Substitutions in an antibody against a DUF4377 protein

The starting design was an antibody Fv that sat across the strands and loops of a DUF4377 domain-containing protein from Flavobacteriaceae. All structures were computed, and each change in binding reflects a model's assessment of the interface, not a measurement.

Target: MKAFILLFTLASLGFTKITQETVTMKASFDGFEDGYYYFTDEEDNNFYFETISKEAAEKYNLLEDEFIGETFEVTYKIETKTDENDEEYESYSIVKLQLIEEE

Starting design: VH: EVQLVQSGAEVKKPGESLKISCKGSGYTFTDYFIGWVRQMPGKGLEWMGIIYAGDSYIRYSPSFQGQVTISADKSITTAYLQWSSLKASDTAMYYCARASPHDPHRFDHWGQGTLVTVSS VL: DIVMTQTPLSSPVTLGQPASISCRSSQSVKIVQKGDLLYWLQQRPGQPPRLLIYEATKRESGVPDRFSGSGAGTDFTLKISRVEAEDVGVYYCMQGLRSPVTFGGGTKVEIK

A model of the two together, with the target as the first chain:
């Protein structure tokens, strides 16, 4: 899924907030490997995320094995970035995590 | 121009220590991973592990965990592969390779290789 | 560990003829954000490996268009449309989805 960035011109005297879309999904944590946070959704699709917000990282330390296999509600954003070779790529970042506990 | 230049060939005896190097140039060293790959004589390729030069995050193949040490010195843009006690079975060609953090196994540049010979 | 199986082990080819190399992974190497994390490497005699194909189908910069990658999921193919003398060497597939990174056993391409 690609993020949409809505940009408004500043030609008027007002300012508008630029918002980035986020996506929320249910997925289990597979571990942190090679700079990436790995998750698998309920359909066995693999995802990896390059970064994690400070809020989520302070709430859940994913650099250790404690949460491997646990299911989260994962909220993430997608940003288009440019590498040093002027090639565009999509960067996936975790914005929010909430552990899902079942009875 | 991106270059990875490895240290020269080594002839060692079992039990000796060794540290070989891989110097990166022509790019921002701290923005990239360096991976190490072993090729035993007449054999295929084996991934040994990877280091992110920016923060020294390291991951080893289970087959090499505890057998080697991967490190980097970002002040001289150099990655290292190190043994505390070589075995004859460590005789091989060793390659370093670079990958970006958004595709950490797309090894787009490779060093020339370092031949390590360990014999009694 | 994801096991990568290559066939054939050896592919003798007449100059100017096509070559086809198969790679099968023991499980999917797809990641939603990028597609199949499947790579093809070429190792010419006496040289380091060289990246040819990434994401199963994308050619690395500077790689001739006679090299093409195809496939998805667990079945992948590298094709050389017209083999040249400089294409002699060993070709490896490699998966980069999960550590440890694993390689196929290699396919030797040689001129007969």
């Amino acid at each position: 899924m690609k993020a949409f960035i809505l940009l408004f011109t500043l030609a008027s005297l007002g300012f508008t907030k630029i918002t980035q879309e986020t996506v929320t999904m249910k997925a289990s944590f597979d571990g942190f490997e090679d700079g990436y946070y790995y998750f698998t959704d309920e359909e066995d699709n693999n995802f990896y995320f390059e970064t994690i917000s400070k809020e989520a990282a302070e709430k859940y330390n994913l650099l250790e094995d404690e949460f491997i296999g646990e299911t989260f509600e994962v909220t993430y954003k997608i940003e288009t970035k440019t590498d040093e070779n002027d090639e565009e790529y999509e960067s996936y970042s975790i914005v929010k995590l909430q552990l899902i506990e079942e009875e | 121009e991106v270059q990875l230049v490895q240290s020269g060939a080594e002839v060692k005896k079992p039990g000796e220590s060794l540290k070989i190097s891989c110097k990166g140039s022509g790019y921002t060293f701290t923005d990239y991973f360096i991976g190490w790959v072993r090729q035993m004589p007449g054999k295929g390729l084996e991934w040994m592990g990877i280091i992110y030069a920016g923060d020294s995050y390291i991951r080893y193949s289970p087959s090499f965990q505890g057998q080697v040490t991967i490190s980097a010195d970002k002040s001289i843009t150099t990655a290292y592969l190190q043994w505390s006690s070589l075995k004859a079975s460590d005789t091989a060609m060793y390659y370093c390779a670079r990958a970006s953090p958004h595709d950490p196994h797309r090894f787009d540049h490779w060093g020339q290789g370092t031949l390590v010979t360990v014999s009694s | 560990d994801i096991v990568m199986t290559q066939t054939p082990l050896s592919s003798p080819v007449t100059l100017g003829q096509p070559a086809s190399i198969s790679c099968r992974s023991s499980q999917s190497v797809k990641i939603v954000q990028k597609g199949d994390l499947l790579y093809w490497l070429q190792q010419r005699p006496g040289q380091p490996p060289r990246l040819l194909i990434y994401e199963a189908t994308k050619r690395e910069s500077g790689v001739p268009d006679r090299f093409s990658g195809s496939g998805a999921g667990t079945d992948f193919t590298l094709k050389i449309s017209r083999v040249e003398a400089e294409d002699v060497g060993v070709y490896y597939c490699m998966q980069g989805l999960r550590s440890p990174v694993t390689f196929g056993g290699g396919t030797k391409v040689e001129i007969k």

Numbering is sequential along each chain. The heavy chain contacted target Asp34, Tyr36 and Glu84. Light-chain CDR1 lay along target Asn45 to Tyr48, and light-chain CDR3 met the acidic target residues Asp30, Glu33 and Asp34.

Candidate 1. Heavy-chain p.Pro101Lys replaced a CDR3 proline whose backbone hydrogen-bonded to target Tyr36. Predicted affinity was higher, making this the current lead. Lysine kept the same bond, so the contacts did not explain the gain.

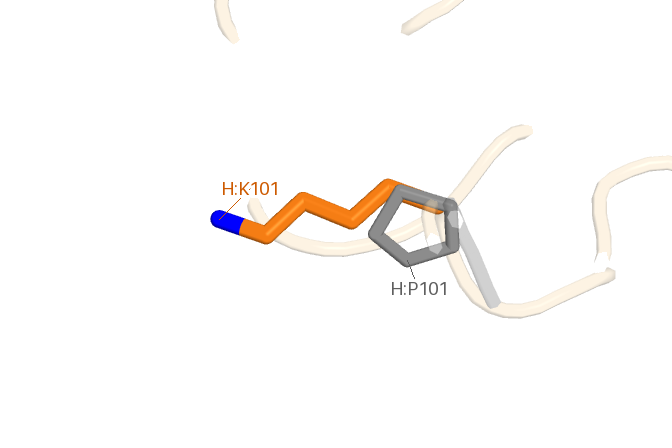
Heavy-chain p.Pro101Lys, with the old side chain gray and the new orange; target residues, blue in close-ups, are too distant to appear here. In every panel, a dashed line is a polar contact in that particular model; the discussion ignores those that don't recur across predictions.

Candidate 2. Light-chain p.Gln33Ile came with light-chain p.Ser99Tyr. The CDR1 glutamine had rested against target Phe47, Tyr48 and Tyr92 and bonded to the Tyr48 backbone; the CDR3 serine had hydrogen-bonded to target Glu33 and Asp34. By the model, this candidate was far less likely to bind. It could not be placed reliably, leaving no contacts to interpret.

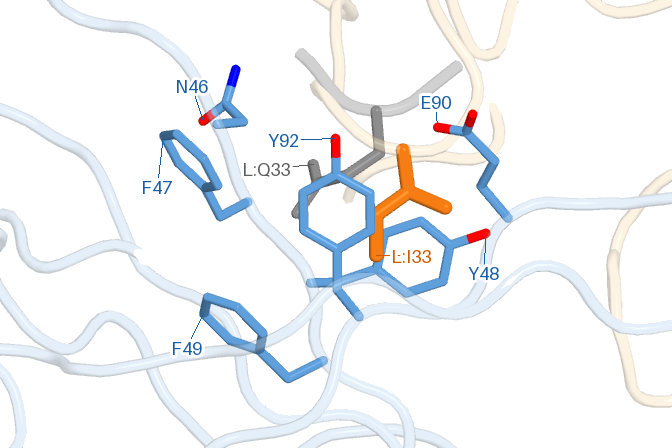
Light-chain p.Gln33Ile with target Phe47, Tyr48 and Tyr92.

Candidate 3. Light-chain p.Val32Asn and p.Lys34Gly altered CDR1, where valine touched target Asn45 and Phe47 and paired backbones with Asn46, while lysine lay against target Tyr48. Predicted affinity was lower. Asparagine kept the pairing and added bonds to target Tyr48 and Tyr92, but glycine made no lasting contact, and light-chain Ile31 lost target Tyr38 and Phe47. The new hydrogen bonds apparently could not replace the lost packing.

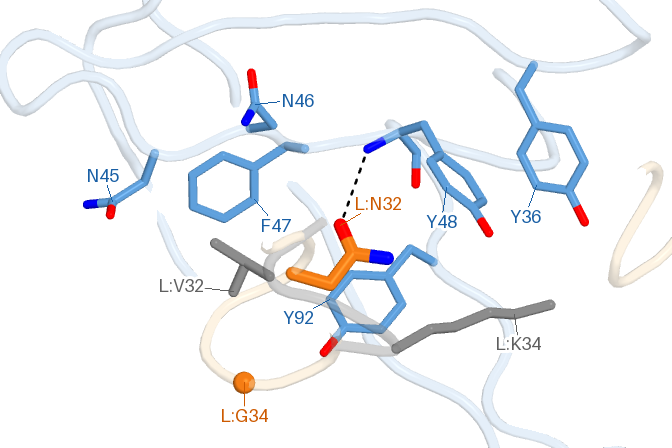
Light-chain p.Val32Asn and p.Lys34Gly with target Asn45 to Tyr48 and Tyr92.

Candidate 4. Heavy-chain p.Ser100Ala changed a CDR3 residue without stable target contact, and light-chain p.Lys30His a CDR1 residue whose backbone bonded to target Asn46. The pair was more likely to bind, by the model, and became the current lead. Neither position changed its contacts, but heavy-chain Thr28 and His102 gained bonds to target Glu84 and Asp83, respectively, as other bonds disappeared. Either substitution may have helped indirectly.

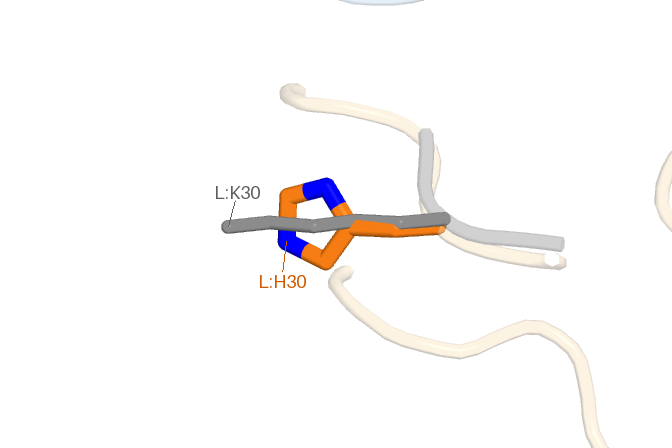
Light-chain p.Lys30His, with no target residue near enough to draw.

Candidate 5. Light-chain p.Thr57Ser removed a methyl group from a CDR2 residue with no lasting target contact. Predicted affinity was about the same, and the current lead stayed. Serine also remained unengaged, which probably explained the indifference.

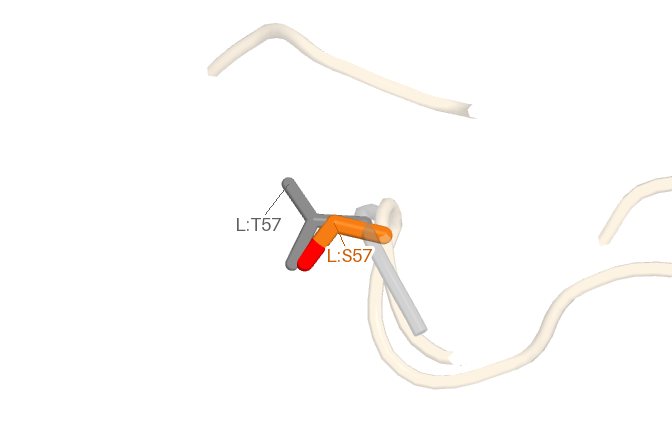
Light-chain p.Thr57Ser, with no target residue near enough to draw.

Candidate 6. Heavy-chain p.His102Ser and light-chain p.Arg98Asn altered both CDR3 loops. Histidine had contacted target Tyr36, Asp83 and Tyr89; arginine had formed a salt bridge with target Glu33 and leaned on Tyr38. The model judged binding less likely. Serine retained histidine's partners, whereas asparagine held none, suggesting that losing arginine was the costlier change.

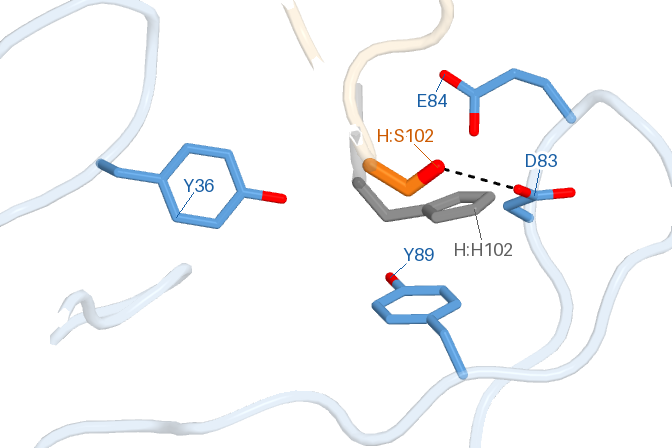
Heavy-chain p.His102Ser with target Tyr36, Asp83 and Tyr89.

Candidate 7. Light-chain p.Ser99Tyr, now alone, replaced the serine whose backbone bonded to target Glu33. Predicted affinity was far lower. Tyrosine pressed against Glu33 without that bond, while light-chain Arg98 lost its salt bridge and light-chain Leu97 its bond to target Tyr38. The ring probably crowded the loop, which could also account for candidate 2.

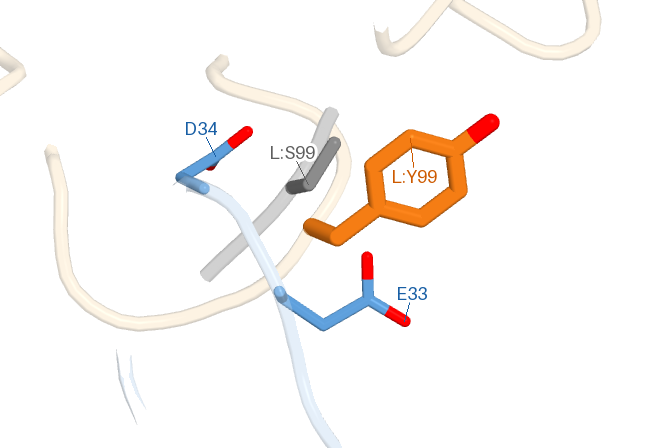
Light-chain p.Ser99Tyr with target Glu33 and Asp34.

Candidate 8. Heavy-chain p.Phe33Tyr added a hydroxyl to a CDR1 ring touching target Asp34, and light-chain p.His30Phe replaced a residue bonded through its backbone to target Asn46. Binding became less likely, by the model. Both contacts survived and tyrosine added a bond to the Asp34 backbone, so the contacts left the decline unexplained.

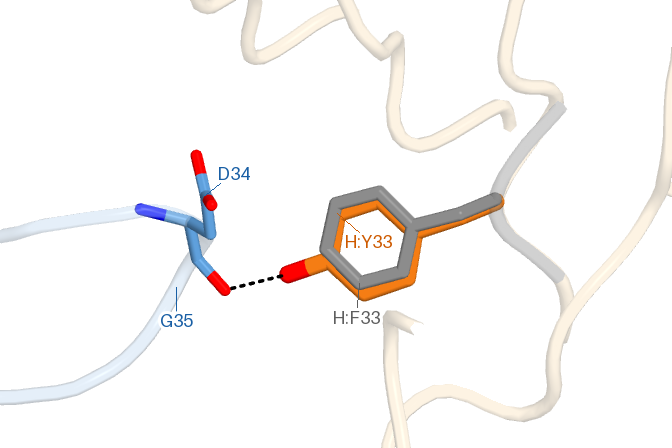
Heavy-chain p.Phe33Tyr with target Asp34 and Gly35.

Candidate 9. Heavy-chain p.Arg59Ala shortened a CDR2 residue lying against target Glu33, while light-chain p.Gln33Trp replaced the glutamine touching target Phe47, Tyr48 and Tyr92. Predicted affinity fell sharply. Alanine only grazed target Asp34; tryptophan touched target Met1, Phe47 and Tyr92 but lost the Tyr48 backbone bond. Either loss could have loosened the fit.

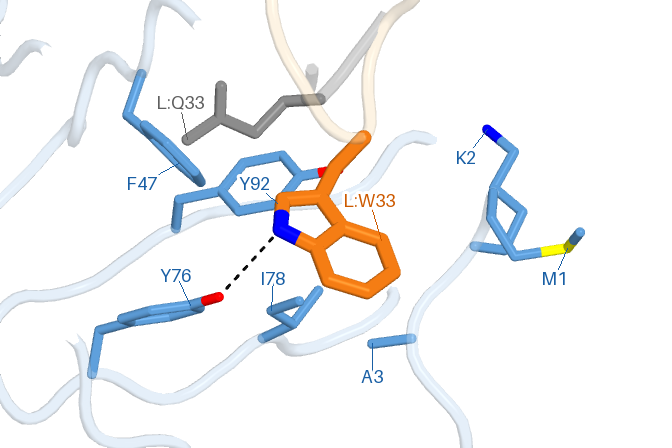
Light-chain p.Gln33Trp with target Met1, Phe47 and Tyr92.

Candidate 10. Heavy-chain p.Asp55Glu, at a CDR2 position without stable contact, accompanied light-chain p.Ser99His, at the serine bonded to target Glu33. The result was lower predicted affinity. The new glutamate stayed unengaged, and histidine hydrogen-bonded to target Glu33 and Asp34 but lost serine's backbone bond. Side-chain bonds may have been a poor exchange for it.

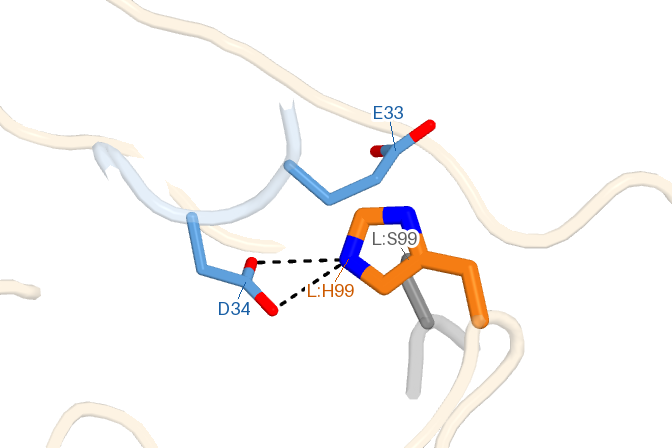
Light-chain p.Ser99His with target Glu33 and Asp34.

Candidate 11. Heavy-chain p.Tyr57Phe altered a CDR2 ring that touched target Phe32 and Asp34 and bonded to the latter's backbone; light-chain p.Ser99Asp replaced the serine bonded to target Glu33. This pair was less likely to bind, by the model. Phenylalanine kept the packing without the bond. Aspartate kept its backbone bond but brought negative charge beside target Glu33 and Asp34, probably causing repulsion.

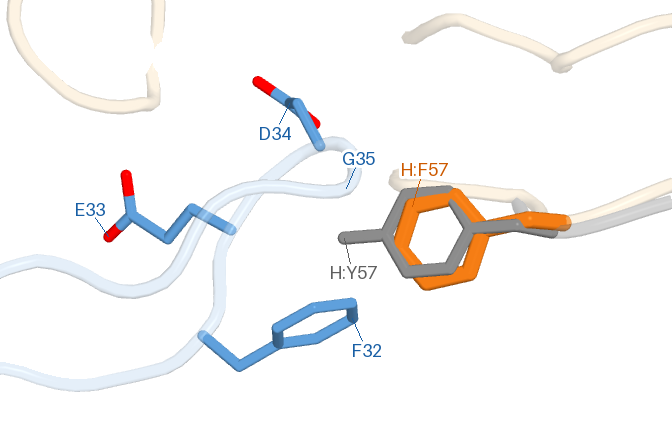
Heavy-chain p.Tyr57Phe with target Phe32 to Gly35.

Candidate 12. Heavy-chain p.Tyr32Thr and p.Phe33Asn replaced CDR1 rings, the first contacting target Glu84 and Asn85, the second target Asp34. Predicted affinity was much lower. Threonine lost steady contact, asparagine merely brushed Asp34, and heavy-chain Lys101 and His102 lost their backbone bonds to target Tyr36. The rings may have braced the neighboring CDR3 as well as covering the target.

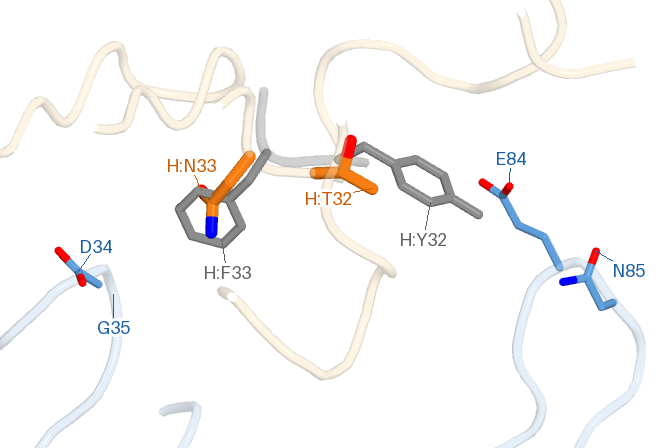
Heavy-chain p.Tyr32Thr and p.Phe33Asn with target Asp34, Glu84 and Asn85.

Candidate 13. Heavy-chain p.Lys101His and p.Pro104His changed CDR3 residues that met target Tyr36 by a backbone bond and by packing, respectively. Predicted affinity hardly moved, and neither was kept. Heavy-chain His101 only skimmed target Tyr89, but heavy-chain His104 bonded to target Asp34 and Tyr36, so gains and losses perhaps balanced.

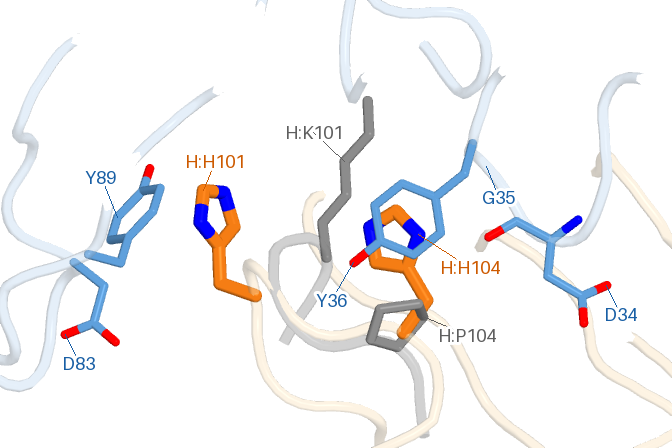
Heavy-chain p.Lys101His and p.Pro104His with target Asp34, Tyr36 and Tyr89.

Candidate 14. Heavy-chain p.His102Tyr and p.Arg106Asp replaced the CDR3 histidine contacting target Tyr36, Asp83 and Tyr89 and an arginine salt-bridged to target Glu87. The model found binding far less likely. Tyrosine retained only contact with Asp83, and aspartate had no steady partner. Both a larger ring and a reversed charge plausibly suited this acidic region poorly.

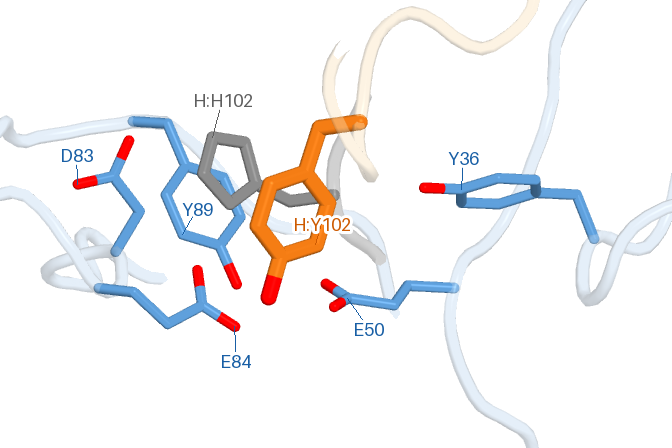
Heavy-chain p.His102Tyr with target Tyr36, Asp83 and Tyr89.

Candidate 15. Heavy-chain p.Ser56Gly changed a CDR2 residue lacking stable contact, and light-chain p.Leu97Phe a CDR3 residue whose backbone bonded to target Tyr38. Predicted affinity rose, and both entered the current lead. Glycine remained unengaged; phenylalanine kept the bond and settled against target Asn46, while light-chain Arg98 gained a bond to the target Asp30 backbone. Added packing may have helped, though neither substitution was tested alone.

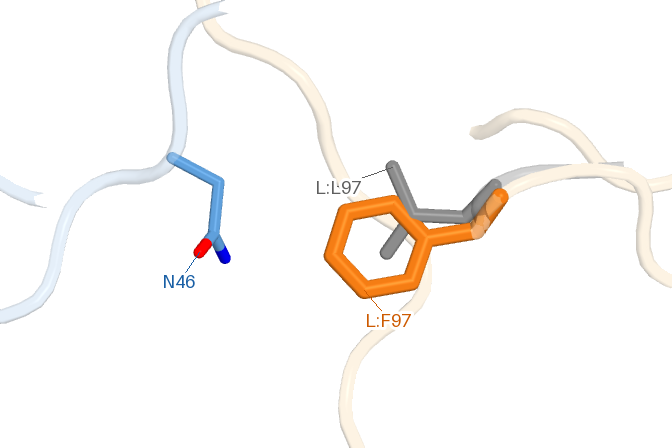
Light-chain p.Leu97Phe with target Asn46.

Candidate 16. Heavy-chain p.Thr28Ser trimmed a CDR1 residue bonded to target Glu84 through both backbone and side chain. It was about as likely to bind, by the model, and was not kept. Serine scarcely reached Glu84, but heavy-chain Tyr32 gained a bond to it, perhaps compensating.

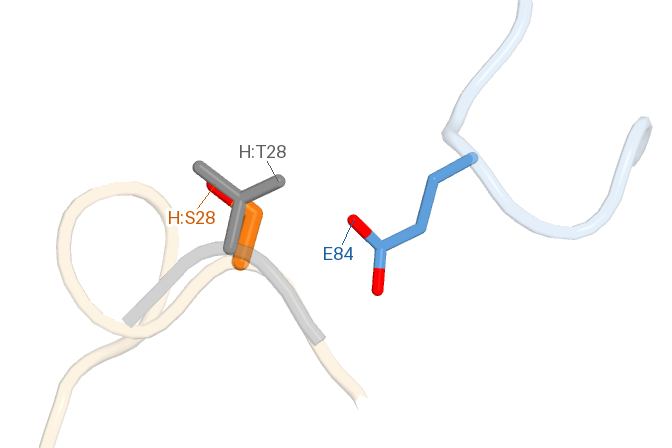
Heavy-chain p.Thr28Ser with target Glu84.

Candidate 17. Heavy-chain p.Lys101Arg and light-chain p.Ser99Tyr replaced residues whose backbones bonded to target Tyr36 and Glu33, respectively. Predicted affinity dropped steeply. Both bonds persisted and arginine added a salt bridge to target Glu50, but heavy-chain Arg59 lost contacts with target Phe32, Glu33 and Asp34. Given candidate 7, tyrosine was the likely cause.

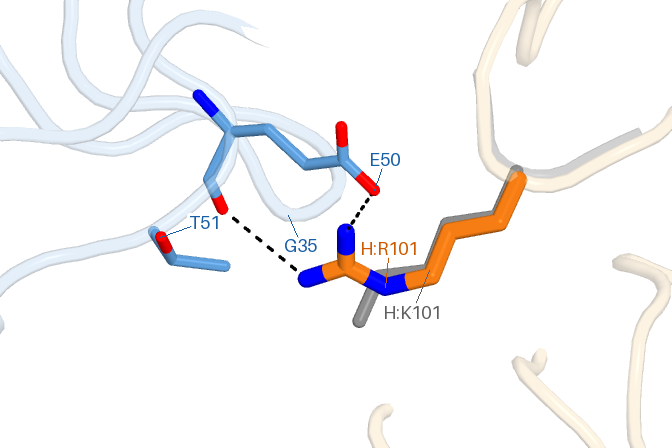
Heavy-chain p.Lys101Arg with target Gly35, Glu50 and Thr51.

Candidate 18. Light-chain p.Arg98Trp replaced the arginine that bridged to target Glu33, bonded to the Asp30 backbone and touched Tyr38. By the model, binding was less likely. Tryptophan lay against all three without the polar bonds, suggesting that bulk could not stand in for positive charge.

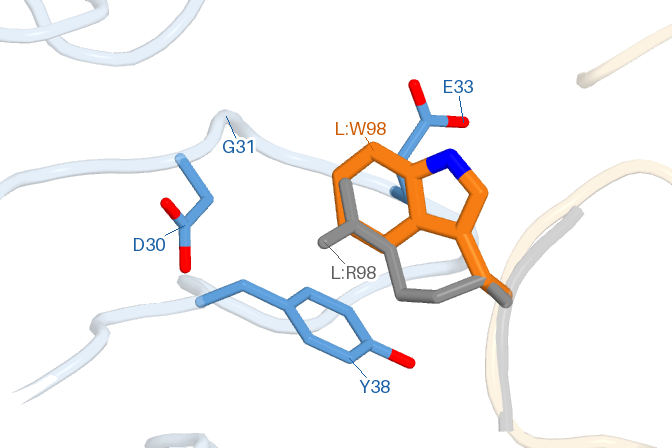
Light-chain p.Arg98Trp with target Asp30, Glu33 and Tyr38.

Candidate 15 was the best overall, with far higher predicted affinity than the start. It carried heavy-chain p.Ser56Gly, p.Ser100Ala and p.Pro101Lys, and light-chain p.Lys30His and p.Leu97Phe.

Final design: VH: EVQLVQSGAEVKKPGESLKISCKGSGYTFTDYFIGWVRQMPGKGLEWMGIIYAGDGYIRYSPSFQGQVTISADKSITTAYLQWSSLKASDTAMYYCARAAKHDPHRFDHWGQGTLVTVSS VL: DIVMTQTPLSSPVTLGQPASISCRSSQSVHIVQKGDLLYWLQQRPGQPPRLLIYEATKRESGVPDRFSGSGAGTDFTLKISRVEAEDVGVYYCMQGFRSPVTFGGGTKVEIK

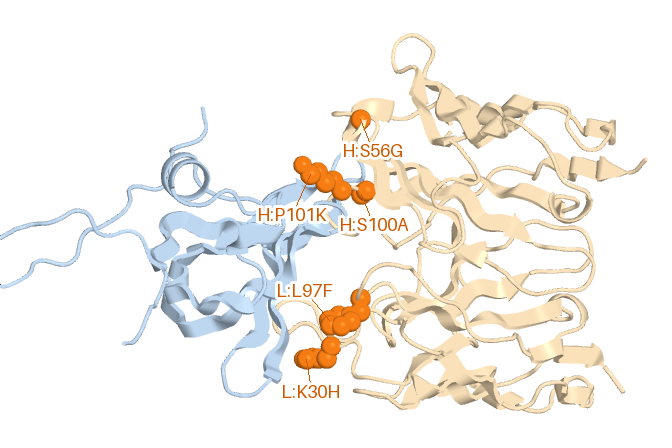
The final complex, with the target pale blue, the antibody pale orange and substituted side chains as orange spheres.

The predictions favored, most clearly, a positive light-chain Arg98 and a small, neutral light-chain Ser99 facing the target's acidic Glu33 patch. Paired substitutions gave less direct support for aromatic heavy-chain Tyr32, Phe33 and Tyr57 against the target's Glu84 and Asp34 loops, and for heavy-chain Arg59, His102 and Arg106 beside its acidic side chains. Along the target's Asn45 to Tyr48 strand, the favored design combined packing from light-chain Ile31, Val32 and Phe97 with a hydrogen bond from light-chain Gln33. The model disfavored bulk or negative charge at light-chain position 99, and candidates that removed contacting arginines or the heavy-chain CDR1 rings. Added hydrogen bonds alone were no reliable sign of higher predicted affinity.